Q: The target is cobalamin biosynthesis protein CbiG from Enterobacteriaceae.

Target sequence: MVRRRIYRALSRCDQRGFIPVSDLARLPALDALICVTLRRSLPPLPVPHWKLVPQRVVAGIGCRRDTPCALLSTLLDRQLAAQRLDPLALKAIGSVSLKANEPGLRQLAHRCRVPFETFSAEALREHEHRFPASSFVRETVGVGSVSGPVAWLLSQGNLSGETLREQGVTITLGVTH

Starting minibinder: MAKYLSKFSGKNSKIAIIAEDEEEPSLEEILELIERQEERMKEMKKTMKDPEKGQTIINFLELVKERVKERIKEEQ

In silico complex, binder last:
């Protein structure tokens, strides 16, 4: 995860304008702090603050036919929380092309205001060796897993945490640039 | 936090922007983030119990946006 802070100070004091900073603890009195982060929560900060959340999180999702959007939404939020990621950081969700018209997934993407991307089983198969396989998924979809390979493709291999597997749903998160 | 932000008059406010990424976001990237957050807040305000809280956050984002735009011009 992120190991250091990089920031710019914005000021409306006198004619000098910006005050460059290297560490929050060295700043004189601030009126407010703007935090650019993917994190769901911030540590306690001694000044008023607000988050700006870049859209850099991608979710590969596998599910059964007719899985309700409500379940998908609950499990996606649970997976984001487990990785301490803000839901506003979501950039895209994806699945296998067989699921391109799956109503729950389309509804989820719409609610999250993100694109829904799909990938052929053939494309996913190139990355399935990186993830545990399911015989049920292979028989249904033609590839041993969906959520992991989809997240891999969407993030160019930059995965976040383990795969959630619950109630027939799988969710794997990744982070893009 | 909305109540806190409503106290800023804007004339001599000292506002710092920090990032936890390994690379510093550009002023243009920060501007884009502010604009997206403002759009989200405008949409949320439509269904909020207290839309005045949403408007207060929007007003603050507008203040920060104007300062970022001014700084972009100064650096050009």

A: All structures and binding effects here are computed predictions, not experimental measurements.

Q: What does I to A at position 18, in the binder's second strand, do?

A: Predicted binding is about unchanged, so the baseline stays. The pose shifts, and alanine loses packing against target L33 and C35 but still meets Y7. Its backbone hydrogen bonds to target I34 and V36 survive, which may explain the tolerance.

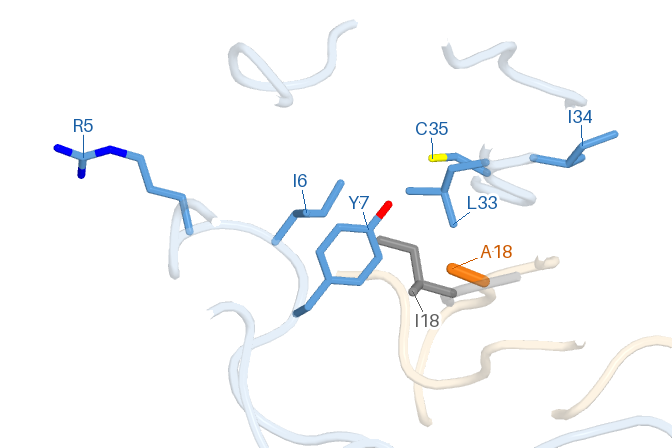
I to A at position 18 near target Y7, L33 and C35, with the old side chain gray, the new one orange and target residues blue. In every panel, a dashed line is a polar contact in that particular model; the discussion ignores those that don't recur across predictions.

Q: And G to Y at loop position 10?

A: The predicted effect is negative, and glycine stays. Neither residue holds a lasting target contact, but the binder shifts, losing packing against target Y7, D31 and P48 despite new polar links to Q55 and R56. The loop may need glycine's flexibility.

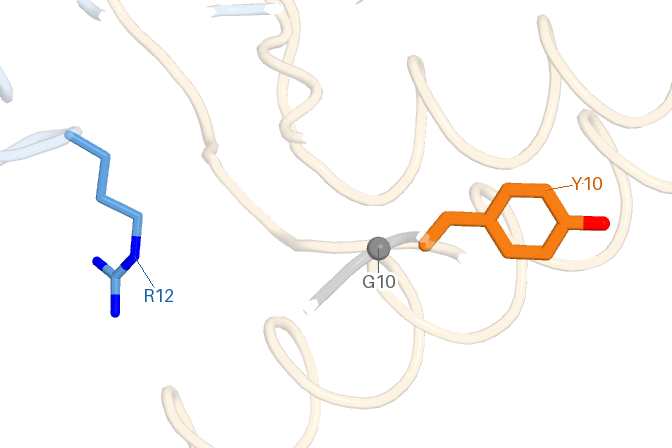
G to Y at position 10, with target R12.

Q: What about S to K at loop position 13?

A: The predicted effect is neutral, so serine remains. Lysine rests against target D31, which serine only grazes, but the shifted pose trades some packing on target A32 and I34 for contacts with R5 and I6.

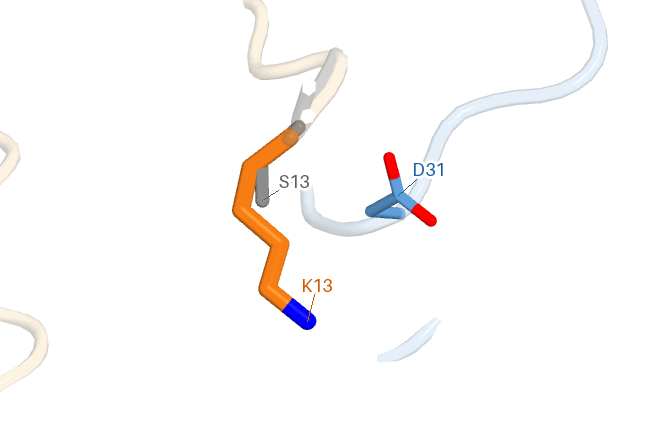
S to K at position 13, with target D31.

Q: How does E to I at position 20, in the second strand, fare?

A: This variant is a better predicted binder and becomes the baseline. Isoleucine gives up glutamate's salt bridge to target R39 and contact with V2, but packs against C35 and R39 and adds a backbone hydrogen bond to T37. Binder D21 takes over the salt bridge, and binder E22 pairs with target R56. A branched, uncharged residue may fit the strand better, leaving charge pairing to the loop.

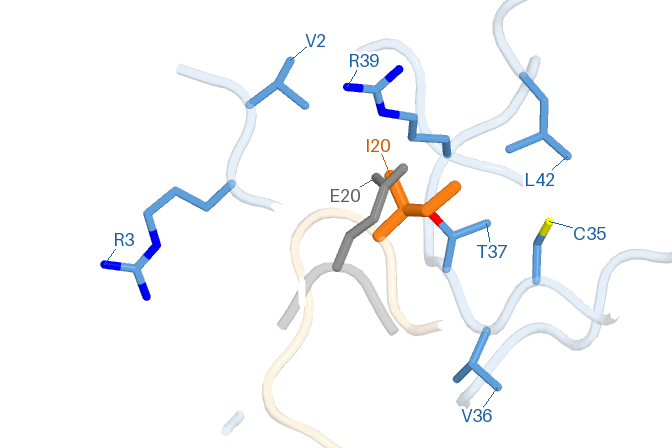
E to I at position 20, with target C35, T37 and R39.

Q: What does I to A at position 18 do on this baseline?

A: Predicted binding again holds level, and isoleucine stays. In a shifted pose, alanine touches target I6 instead of Y7, L33 and C35, while the backbone pairing persists.

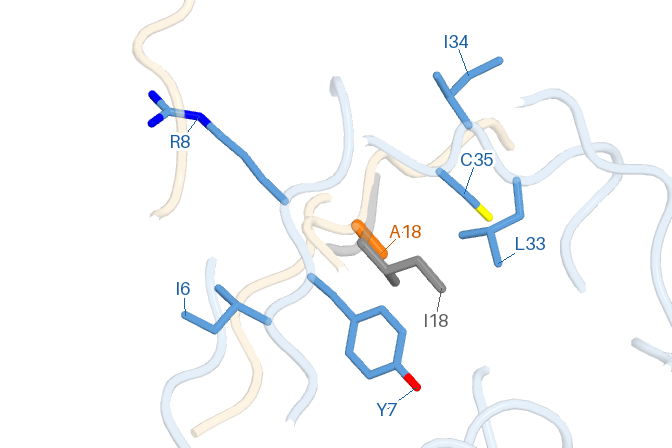
I to A at position 18, with target I6, L33 and C35.

Q: What about three helix mutations together: R to K at position 36, R to P at 67 and E to L at 74?

A: The result is a poorer predicted binder with a different pose, and it is dropped. Binder K36 hydrogen bonds to target Q55, losing arginine's bond to the V53 backbone. Binder P67 and L74 make no stable target contact. Proline may disrupt the second helix, but no mutation is isolated here.

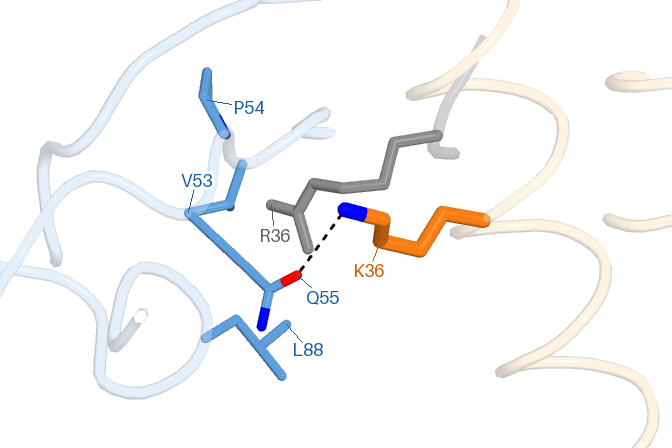
R to K at position 36, with target V53 and Q55.

Q: And K to N at position 3, in the first strand?

A: It makes no real difference to predicted binding and is not kept. Neither side chain steadily engages the target.

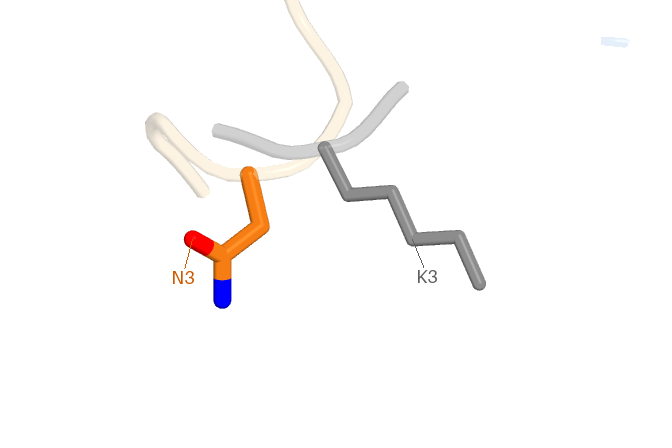
K to N at position 3, with no target residue close enough to show.

Q: What happens with Y to S at neighboring position 4?

A: The predicted effect is neutral, leaving the baseline alone. Serine retains tyrosine's contact with target P48 but not D31, so the aromatic ring seems dispensable.

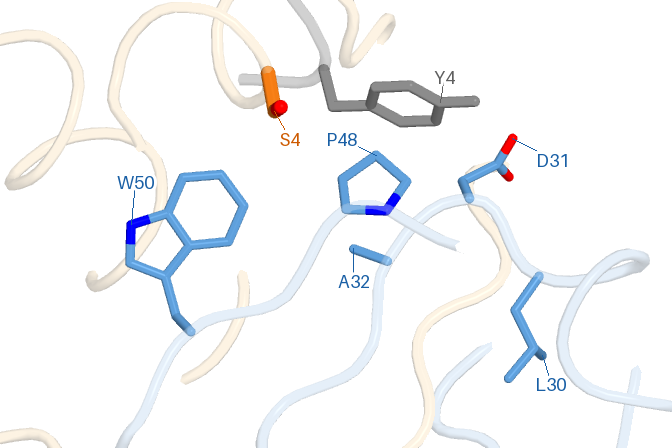
Y to S at position 4, with target D31 and P48.

Q: How about R to Q at position 71, in the second helix?

A: Predicted binding is similar, and arginine stays. The pose shifts and glutamine loses the contact with target R16, suggesting that it contributes little.

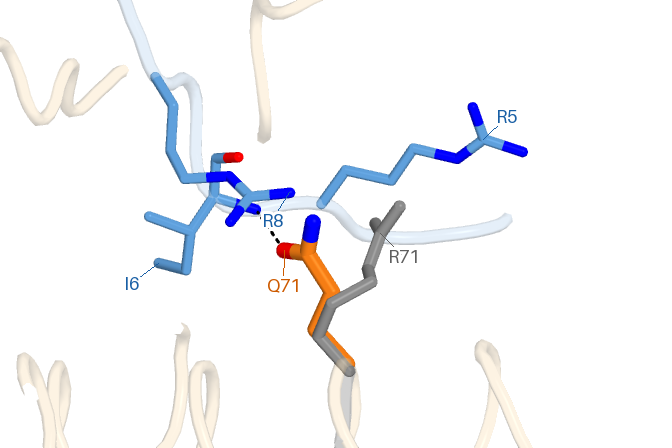
R to Q at position 71, with the old binder overlaid on the new pose near target R5, I6 and R8.

Q: What does Q to E at position 37, in the first helix, do?

A: The predicted effect is positive, and this becomes the baseline. Glutamate keeps glutamine's packing against target L52 and adds both packing and a hydrogen bond with W50. Its carboxylate plausibly makes a good acceptor for the indole NH. The pose also shifts, bringing binder I18 against target L24.

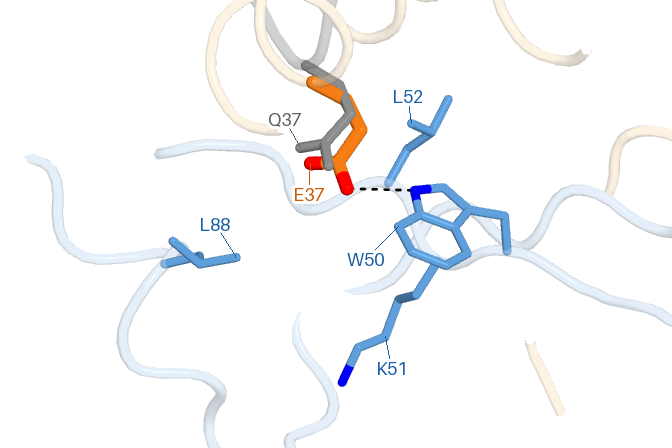
Q to E at position 37, with target W50 and L52.

Q: And I to V at position 17, in the second strand?

A: Little changes in predicted binding, so the baseline stands. Valine is one carbon smaller but likewise suits a strand, and it still reaches target I34 as the pose shifts.

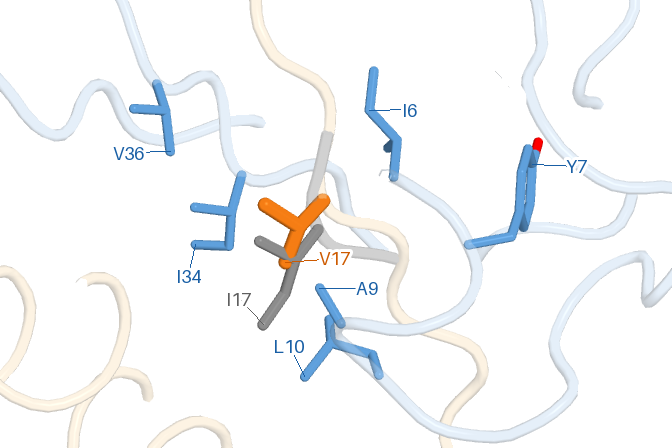
I to V at position 17, with target I34.

Q: What about L to M at position 61, in the second helix?

A: This is a comparable predicted binder and is not carried forward. Flexible methionine lies against target W50, which leucine only brushes, yet the added contact brings no evident benefit.

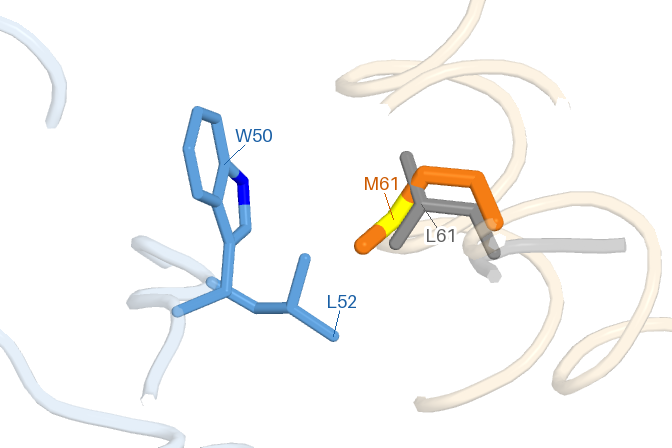
L to M at position 61, with target W50 and L52.

Q: How does I to T at position 20 compare?

A: The predicted effect is neutral, and isoleucine remains. In a shifted pose, threonine exchanges packing on target C35 and R39 for packing and a hydrogen bond at T37, keeping the backbone bond to V36. Both residues are uncharged and beta-branched, which may matter more than hydrophobicity.

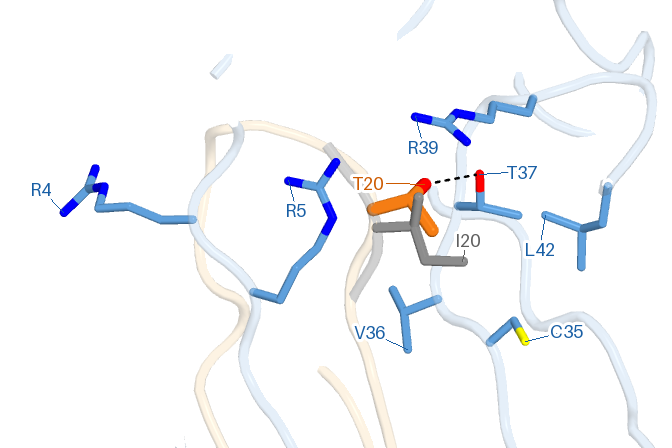
I to T at position 20, with target C35, V36 and T37.

Q: What comes of combining I to V at position 17 with two loop mutations, E to Y at 22 and E to P at 24?

A: Together they give a better predicted binder, and all three enter the baseline. Binder Y22 keeps the contact with target L38, spreads over V36, P54 and R56, and hydrogen bonds to R56. The pose shifts, and binder E29 replaces E22 in the salt bridge to target R56. Binder P24 meets target F18, whereas glutamate only skims R16. Since valine alone is neutral, the loop's new packing probably supplies the gain, though its two mutations cannot be separated.

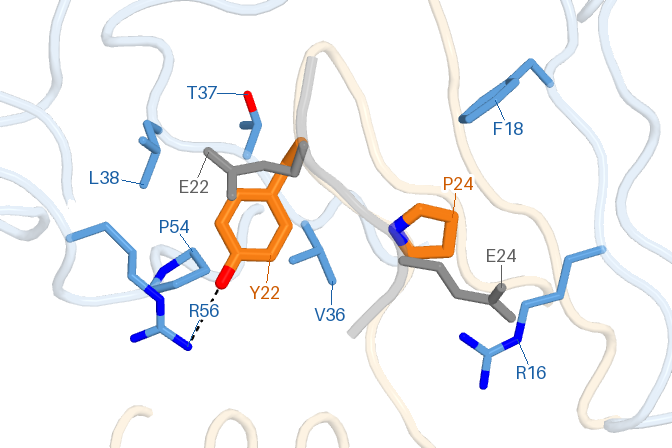
E to Y at position 22 and E to P at 24, with target F18, V36, L38, P54 and R56.

Q: What about I to S at position 18, E to Q at 37 and E to L at 75?

A: The predicted effect is strongly negative, so none is kept. Serine retains the backbone bonds but loses packing against target L24, L33 and C35, and glutamine loses the hydrogen bond to W50. Position 75, in the second helix, has no lasting contact either way. Undoing the gain at 37 probably hurts, and polar serine may suit the hydrophobic patch less than alanine does, but their shares are unknown.

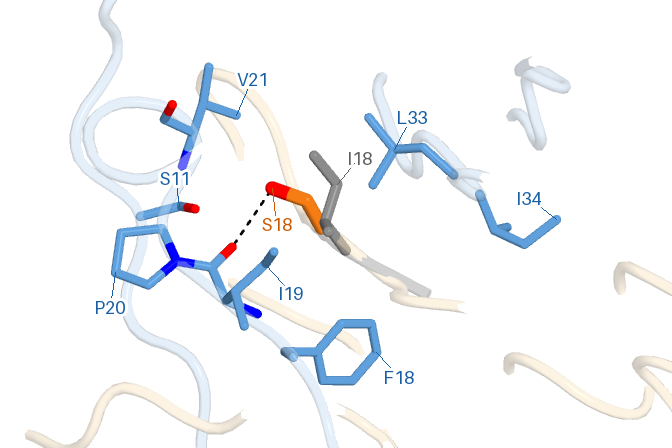
I to S at position 18, with target L33 and I34.

Q: And S to N at loop position 13?

A: Predicted binding is essentially the same, and serine stays. The pose shifts, but both small polar residues merely graze target D31.

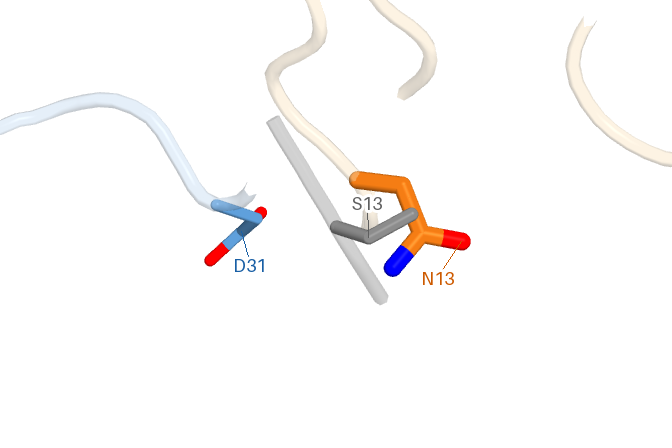
S to N at position 13, with target D31.

Q: Which design is best overall?

A: It is the variant carrying V17, I20, Y22, P24 and E37, a far better predicted binder than the start, with a confidently modelled interface.

Final sequence: MAKYLSKFSGKNSKIAVIAIDYEPPSLEEILELIEREEERMKEMKKTMKDPEKGQTIINFLELVKERVKERIKEEQ

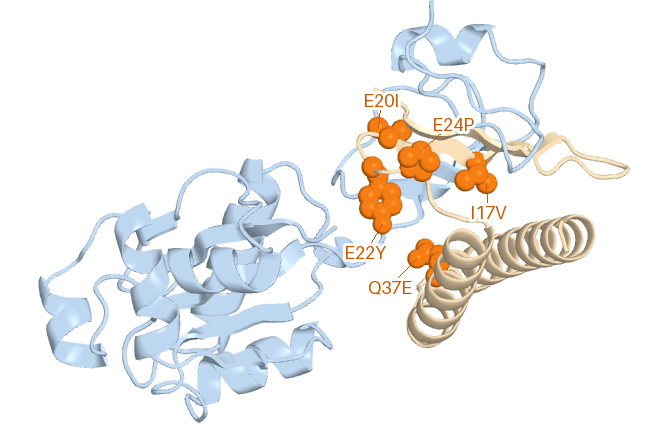
The final complex, with the target pale blue, the binder pale orange and side chains that differ from the start as orange spheres.

Q: What does this target want from a binder?

A: The predictions favor a strand whose positions 14, 16, 18 and 20 form backbone hydrogen bonds along target D31 to T37. Isoleucine or valine suits binder position 17, and isoleucine or threonine suits 20. Isoleucine at 18 covers a hydrophobic patch, though alanine is tolerated on earlier baselines.

In the binder's loop, they favor tyrosine at 22 together with proline at 24, while acidic D21 and helix residue E29 pair with target R39 and R56. The helices supply a hydrogen bond acceptor at 37, preferably glutamate, for target W50, and nonpolar side chains at 33, 41, 57, 60 and 64 around target I34, W50 and L52.

They disfavor tyrosine at binder position 10 and glutamate at 20. Serine at 18 and proline at helix position 67 also look risky, although each appears only alongside other mutations.